# Shaping a nanobody against a PadR family regulator

Our target is a transcription regulator PadR N-terminal domain-containing protein, and the sequence we have may cover only one domain of it.

Target sequence: MNTLSYGLLGLLARRESSGYDLMLRIQPFWQAKHSQIYPLLSSMEEKQLLSSHWVQQSDKPDKKIYAITEKGMQKLREWMYQPIAPAVTKDELSLRTFCLWLTEIGIAVDIFEDRRIGYLEKKRYYEQILEGIPEDTREIGSKAFSNYVLATKGLMMAETELKWCDWVLELLRRQQHTTASKHGRTNFETLS

The site is largely helical, with adjoining loops, and the binder is a nanobody of 121 residues.

Starting sequence: QVQLVESGGGVVQPGRSLRLSCAASGFTFSILVMGWYRQAPGKQRELVARIDTVRGTINYADSVKGRFTISRDNSKNTMYLQMNSLKPEDTAVYYCAALAPWLFEGVYEYWGQGTQVTVSS

A model of the two together, with the target as the first chain:
Amino acid sequence: MNTLSYGLLGLLARRESSGYDLMLRIQPFWQAKHSQIYPLLSSMEEKQLLSSHWVQQSDKPDKKIYAITEKGMQKLREWMYQPIAPAVTKDELSLRTFCLWLTEIGIAVDIFEDRRIGYLEKKRYYEQILEGIPEDTREIGSKAFSNYVLATKGLMMAETELKWCDWVLELLRRQQHTTASKHGRTNFETLS
Amino acid sequence: QVQLVESGGGVVQPGRSLRLSCAASGFTFSILVMGWYRQAPGKQRELVARIDTVRGTINYADSVKGRFTISRDNSKNTMYLQMNSLKPEDTAVYYCAALAPWLFEGVYEYWGQGTQVTVSS
Repeated sequence: MNTLSYGLLGLLARRESSGYDLMLRIQPFWQAKHSQIYPLLSSMEEKQLLSSHWVQQSDKPDKKIYAITEKGMQKLREWMYQPIAPAVTKDELSLRTFCLWLTEIGIAVDIFEDRRIGYLEKKRYYEQILEGIPEDTREIGSKAFSNYVLATKGLMMAETELKWCDWVLELLRRQQHTTASKHGRTNFETLS
Repeated sequence: QVQLVESGGGVVQPGRSLRLSCAASGFTFSILVMGWYRQAPGKQRELVARIDTVRGTINYADSVKGRFTISRDNSKNTMYLQMNSLKPEDTAVYYCAALAPWLFEGVYEYWGQGTQVTVSS
């Protein structure tokens, strides 16, 4: 079983879901498409790690609901003892930063100011989440503990990215001031 | 915070075109599904068009197929509805809607305030 399979089991351990709802719920952890998810659900049902049943809807086609089984729960608990794979990231801003030498300082400032605004929004988002997590539910063994730890990571990452953006903006603004300062005269001493 | 803001509505003559815009802001995670809904007076809100990036599908109501085109600019987090060959029956308040995660275990539905489109001679 791959990491995405265990992620789907982890979501089902919290509550049962349709396949479509699982596709939406997994996106913050793992970007996955219909073509990746439904074969995994089918395989796990065949292995009895999850079960399914149909629920009738009044104005939509019937919905297939998946639920984790006790066998699935045990498999998920065993997974918690396995080594964690290294993260893989894609970061367009880092690639754009690598290419900054090809552009004007004003454009570079705009890029980092725009990104800074985005990280301020992320910071506010995670602050709001953390305000909504009661202090007495932050113990290991509760579902709130996982949310608390993950939201705290999100806040710390947003703060770090803000620090980086501010640092780059300071470097850029110093160079704007240096360029402006060079409009003055040359030194009066001569080497003749 | 999280906001969806529609623009581009108005009063136009039949056969003319309008382009609606929906600007999304305050979302931390990628918006997974975006769409346009409309509600005429005394009628239920109905789907017009939607983009589902997880399924990779675009869907249109039968009544607008071939006349309306939905599109999305992910770099601006903005969705558009190009409405051509407008008819009086297209008169409605048009709402932007989005599905996006809120906290790691929830997916929530967000709605704009709506923009009026009136097609009359």

Residues are numbered sequentially along each chain, with no antibody scheme. Every structure here, and every rise or fall in binding, was computed rather than measured.

In the starting model, the binder's CDR1 reached from target Leu24 across to Tyr125, while CDR2 lay against target Tyr20, Met23 and Gln27. CDR3 touched both stretches of the site, including target Arg14 and Pro28 in one and Ile129, Asn147 and Leu150 in the other. Each candidate was made from the best design so far, which we'll call the parent sequence.

## 1. Candidate F104L

Once F104L was in the sequence, predicted affinity was lower. In CDR3, Phe104 had rested against target Pro28, Phe29 and Leu150. Leucine kept Leu150 and reached Asn147 but let go of the other two, and binder Glu105 lost a backbone hydrogen bond to target Arg15. In this setting, the smaller side chain probably seated the loop less well.

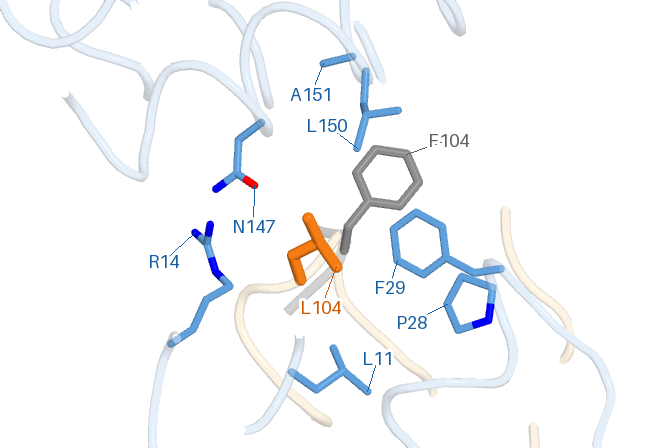
F104L near target Pro28, Phe29, Asn147 and Leu150, with the old side chain gray, the new one orange and target residues blue. Here and below, any dashes link polar atoms that lie close in one sampled model; a bond that most other predictions lack is treated as absent in the text.

## 2. Candidate L99I/F104M

The computed call for L99I/F104M was that binding went down. Binder Leu99, in CDR3, had no steady target contact, so we might suspect the exchange of a rigid ring for flexible methionine at 104. But the model gave no reliable pose, and the edits were not separated.

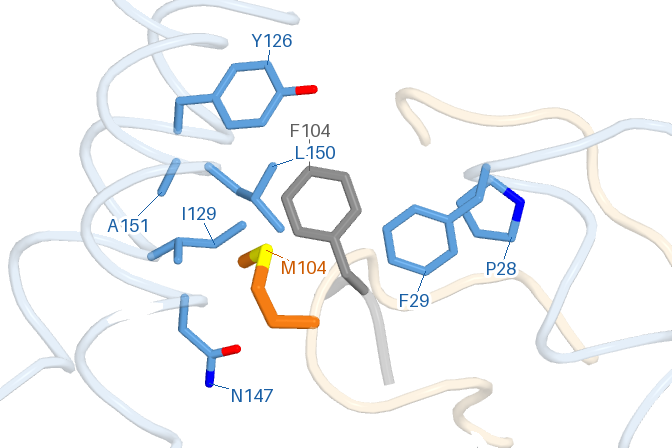
F104M beside target Pro28, Phe29 and Leu150.

## 3. Candidate G26E/V54T/F104R

G26E/V54T/F104R entered as a large predicted regression from the parent sequence. Gly26 in CDR1 had only grazed target Glu121, whereas Val54 in CDR2 and Phe104 both met nonpolar surfaces. Burying a hydroxyl or a charge there may have been costly, although the new contacts could not be established.

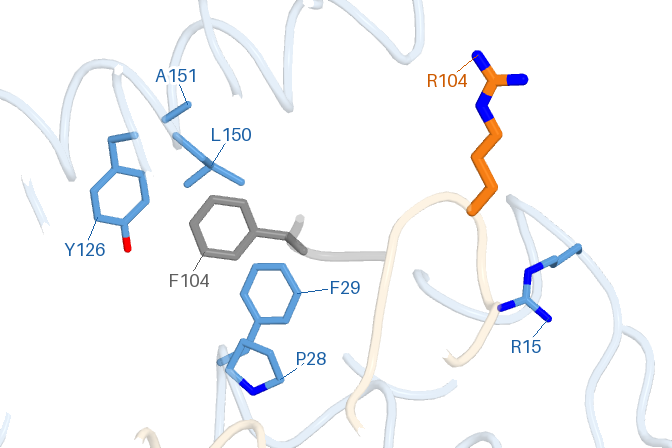
F104R, laid onto the earlier design's pose, near target Pro28, Phe29 and Leu150.

## 4. Candidate F29V

It seemed from the prediction that the F29V variant bound less strongly than the parent sequence. The binder's Phe29, in CDR1, had spanned target Pro28 and Tyr125. Valine is shorter and has no aromatic face, so it plausibly fell short, though its placement was uncertain.

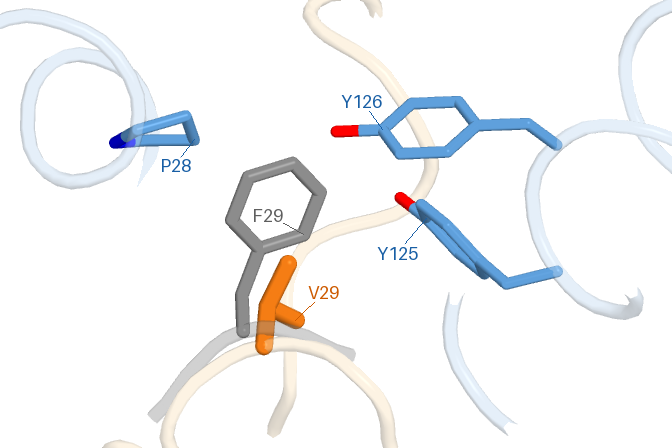
F29V with target Pro28, Tyr125 and Tyr126.

## 5. Candidate P101S

In comparison to the parent sequence, the binder carrying P101S showed a loss of predicted affinity. Pro101 in CDR3 had leaned against target Pro28. No dependable pose emerged, but serine would give up both that compact nonpolar ring and its restraint on the backbone.

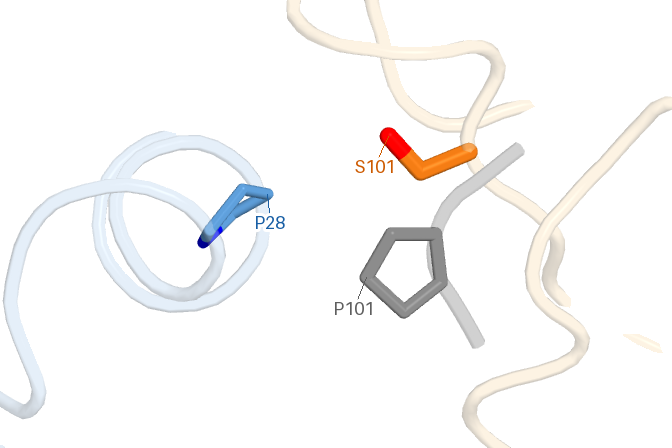
P101S next to target Pro28.

## 6. Candidate V54Q

With V54Q in place, modelled affinity was far lower. Binder Val54 had nestled among target Met23, Leu24 and Gln27. The variant could not be placed with confidence, but this single edit suggested that the patch suits a small hydrophobic group better than a long polar one.

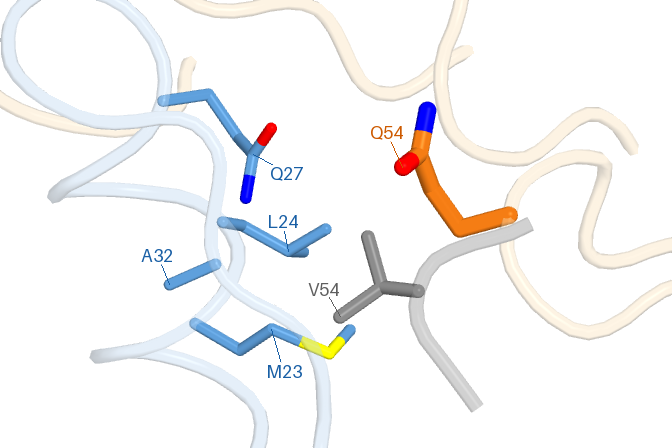
V54Q among target Met23, Leu24, Gln27 and Ala32.

## 7. Candidate F104P

For F104P, the call was a drop in predicted binding. Proline lacks the reach with which phenylalanine had touched target Pro28, Phe29 and Leu150, and it may also have bent CDR3 unfavorably. There was no trustworthy pose to check either idea.

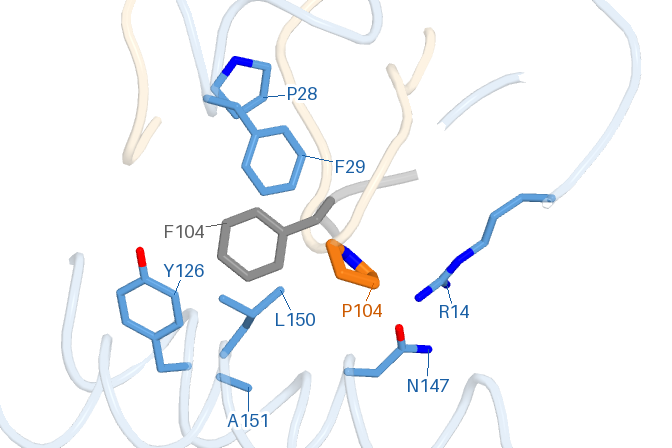
F104P near target Pro28, Phe29 and Leu150.

## 8. Candidate F29Y/L32N/R55E

F29Y/L32N/R55E registered as a computed regression from the parent sequence. It added a hydroxyl to the ring beside target Tyr125, made a CDR1 contact with target Leu24 and Gln27 polar, and reversed a CDR2 charge beside target Tyr20. With the new geometry unresolved, this result alone could not assign blame.

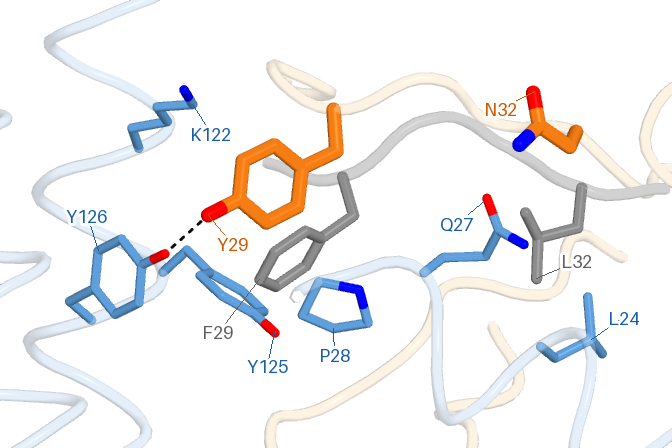
F29Y and L32N with target Leu24, Gln27, Pro28 and Tyr125.

## 9. Candidate F29V/L32F/F104M

The F29V/L32F/F104M variant appeared, by computation, to bind less strongly than the parent sequence. All three positions stayed hydrophobic, so shape probably mattered too along target Leu24, Pro28 and Tyr125. The pose was uncertain, and you'll recall that F29V had already lost ground alone.

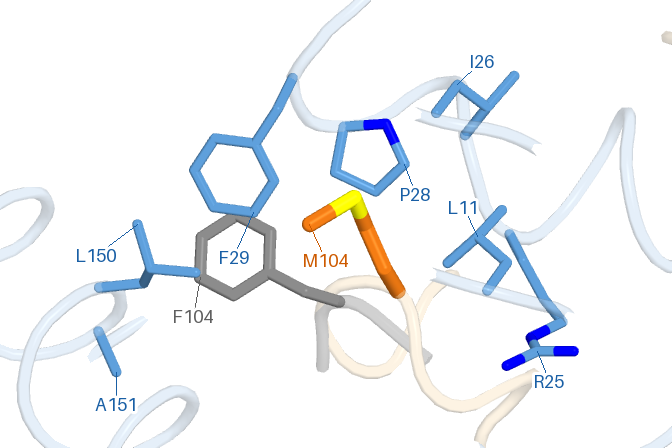
F104M amid target Leu11, Ile26, Phe29 and Leu150.

## 10. Candidate V33Y/L103T/F104L

Relative to the parent sequence, V33Y/L103T/F104L showed a large loss of modelled affinity. Val33 in CDR1 had only brushed target Tyr20, while Leu103 in CDR3 lay against target Ile129 and Asn147 and made a backbone hydrogen bond to Tyr125. Tyrosine may have crowded the first spot and threonine underfilled the second, but no firm pose confirmed this. The starting design was still the parent sequence.

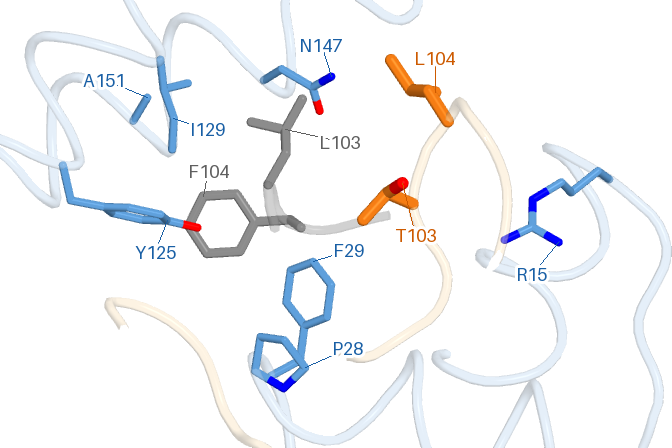
F104L and L103T, laid onto the earlier design's pose, near target Phe29, Tyr125, Ile129 and Asn147.

## 11. Candidate R55E

Once R55E was in the sequence by itself, predicted affinity was higher. Binder Arg55 had rested on target Tyr20; glutamate instead met Met23 and His34 and hydrogen-bonded to the His34 backbone. A carboxylate can accept a bond from a backbone amide, which arginine's side chain cannot. That apparently outweighed the contacts lost by binder Thr28 and Phe29. It also pointed to the CDR1 edits as the likely trouble in candidate 8. R55E was carried forward.

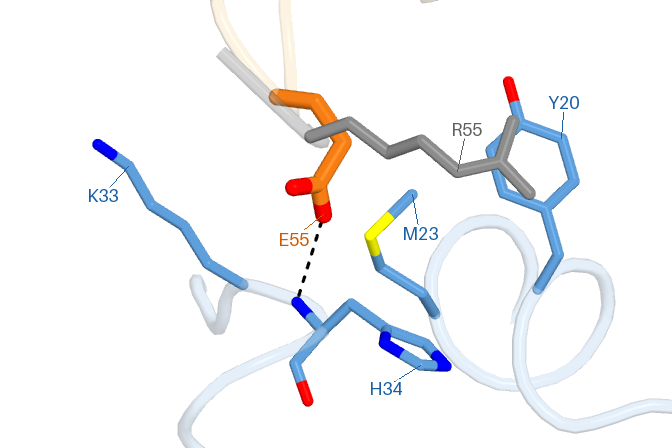
R55E with target Tyr20, Met23, Lys33 and His34.

## 12. Candidate T28Q/D52Y/F104M

The call on T28Q/D52Y/F104M was that computed binding fell sharply. Thr28 in CDR1 scarcely reached target Glu121, but Asp52 in CDR2 had hydrogen-bonded to target Tyr20. A bulky tyrosine could have disrupted that bond, while methionine removed the ring beside target Phe29 and Leu150. Without a settled pose, these remained guesses.

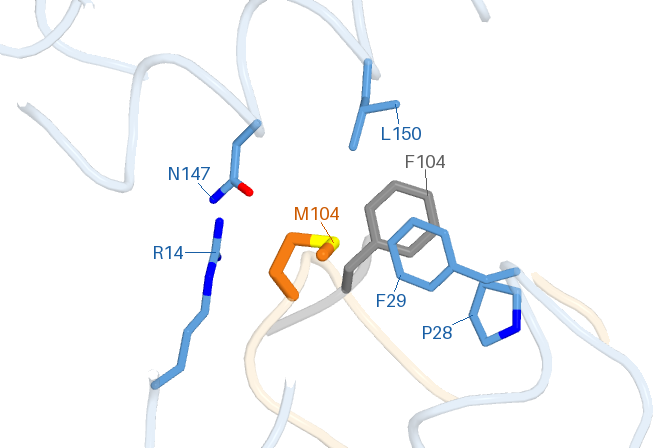
F104M, laid onto the earlier design's pose, beside target Pro28, Phe29 and Leu150.

## 13. Candidate R50F/L99K

R50F/L99K entered as a predicted improvement on the parent sequence. In CDR2, Arg50 had hydrogen-bonded to target Tyr20, and phenylalanine there made no lasting contact. Lys99, unlike the leucine before it, reached target Leu24, plausibly with its long aliphatic stem, and its charge may have suited nearby target Asp21.

Elsewhere, binder Glu55, Phe104 and Val107 gained contacts with target Lys33, Arg14 and Asp21, respectively. Neither edit was tested alone, so the credit went to the pair, and both joined the parent sequence.

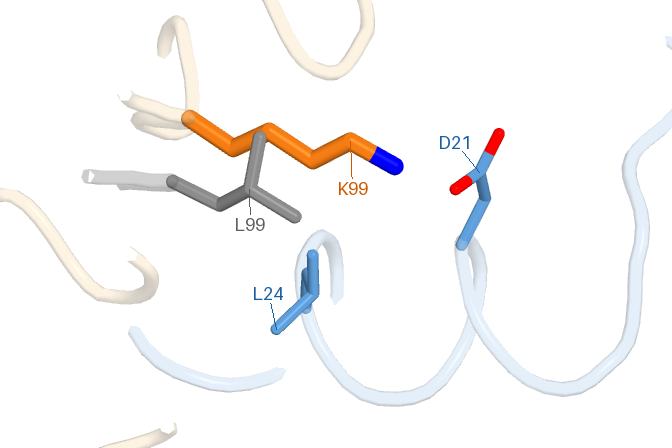
L99K near target Asp21 and Leu24.

## 14. Candidate F29H/E55N

In the model, the F29H/E55N variant seemed to bind far less strongly than the parent sequence. Binder His29 stayed against target Tyr125 and even added a hydrogen bond. Asn55 kept target Met23 and the bond to the His34 backbone, but lost its other His34 contacts and Lys33. Binder Phe27 and Trp102 also parted from target Gln128, and Val107 from Asp21. Losing the negative charge near Lys33 may have hurt, as may the more polar ring at binder position 29.

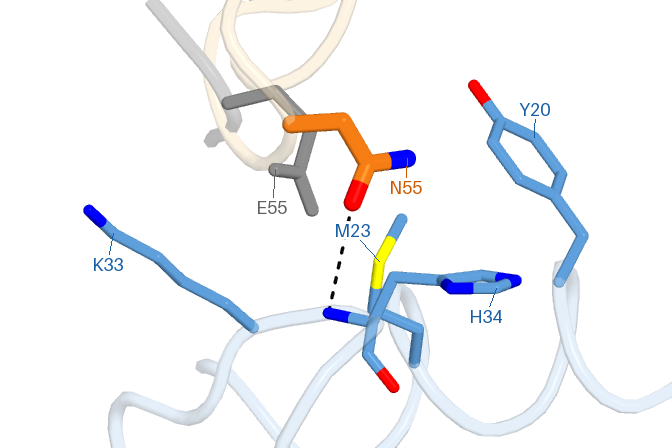
E55N beside target Met23, Lys33 and His34.

## 15. Candidate F29D/D52K/K99N

Compared with the parent sequence, the binder carrying F29D/D52K/K99N showed a steep loss of predicted affinity. The edits replaced the ring on target Tyr125 with an acid, reversed the charge of target Tyr20's hydrogen-bond partner, and shortened the side chain reaching target Leu24. Any could have contributed, and the model found no convincing arrangement.

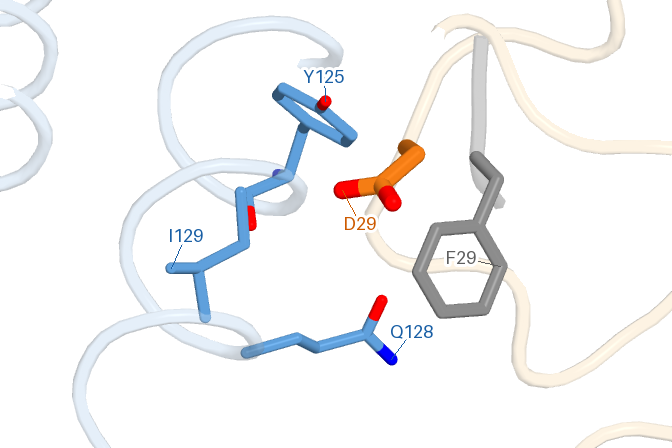
F29D, laid onto the earlier design's pose, with target Tyr125, Gln128 and Ile129.

## 16. Candidate T28F/F104L/G106K

With T28F/F104L/G106K in the sequence, computed affinity was higher. Binder Thr28 had touched target Glu121, but Phe28 found no steady partner, and Lys106 in CDR3, like glycine before it, only skimmed target Arg15 and Arg25. Leu104 kept target Leu11, Phe29 and a backbone hydrogen bond to Arg25, while trading Arg14, Asn147 and Leu150 for Ile26.

Now consider the neighbors. Binder Trp102 exchanged target Gln128 for Ile133 and Asn147, and Glu105 gained a backbone hydrogen bond to target Arg25. Against that, binder Leu103 lost its bond to target Tyr125, and Glu55 its contact with target Lys33.

CDR3 apparently settled differently. Since F104L alone had been unfavorable in candidate 1, either its effect depended on the surrounding sequence or its companions made up for it. All three edits were carried forward.

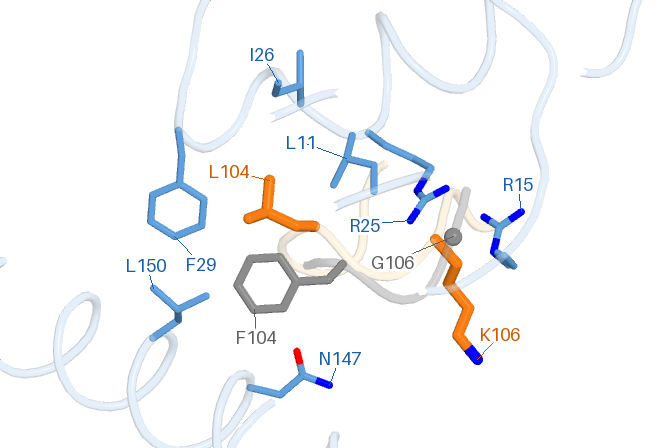
F104L and G106K among target Leu11, Arg15, Arg25, Ile26 and Phe29.

## 17. Candidate P101W

For P101W, the call was that predicted binding went far down. Tryptophan still touched target Pro28, but the backbone hydrogen bond from binder position 101 to target Tyr125 disappeared. Binder Phe27, Phe29 and Trp102 also lost target Arg124, Glu121 and Ile133, respectively. Because small serine had fared poorly too, proline's control of loop shape was a likelier explanation than size alone.

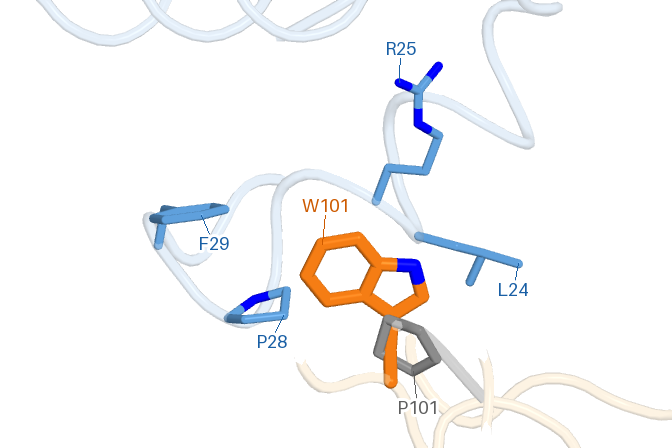
P101W near target Leu24, Arg25, Pro28 and Phe29.

## What this target wants from a binder

The best design was candidate 16, carrying T28F/R50F/R55E/L99K/F104L/G106K. Its predicted binding was far better than that of the starting design, and its interface was modelled with confidence.

Final sequence: QVQLVESGGGVVQPGRSLRLSCAASGFFFSILVMGWYRQAPGKQRELVAFIDTVEGTINYADSVKGRFTISRDNSKNTMYLQMNSLKPEDTAVYYCAAKAPWLLEKVYEYWGQGTQVTVSS

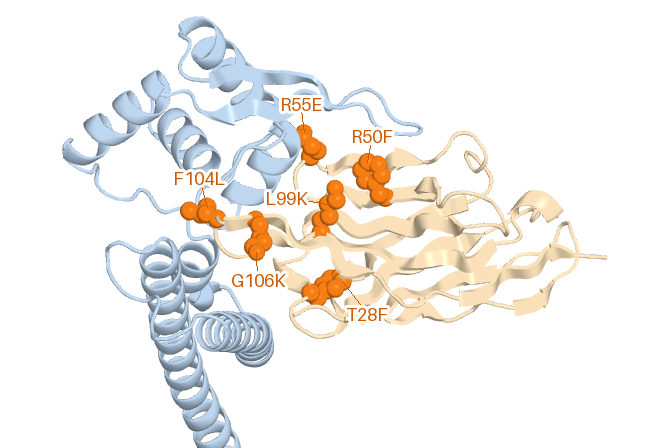
The whole final complex, with the target pale blue, the binder pale orange and side chains that differ from the start as orange spheres.

So what should you take away? In CDR1, the predictions favored phenylalanine at binder position 29, against target Tyr125. In CDR2, they favored compact, hydrophobic Val54 beside target Met23, and glutamate at 55 to engage target His34. Binder Leu32 and Asp52 retained their contacts with target Leu24 and Tyr20, though neither was edited alone.

In CDR3, they favored Pro101 against target Pro28, followed by hydrophobic Trp102, Leu103 and Leu104, with the never-edited Glu105 forming a salt bridge to target Arg14. Position 104 accommodated phenylalanine or leucine, depending on context. Phe50 with Lys99, and Phe28 with Leu104 and Lys106, were supported only as groups.

The predictions argued against shrinking binder Phe29, putting a long polar side chain at 54, or replacing Pro101. They also disfavored proline at 104 and, less certainly, methionine or arginine there. Above all, they favored judging each edit within its own parent sequence, because contacts often shifted well beyond the residue that changed.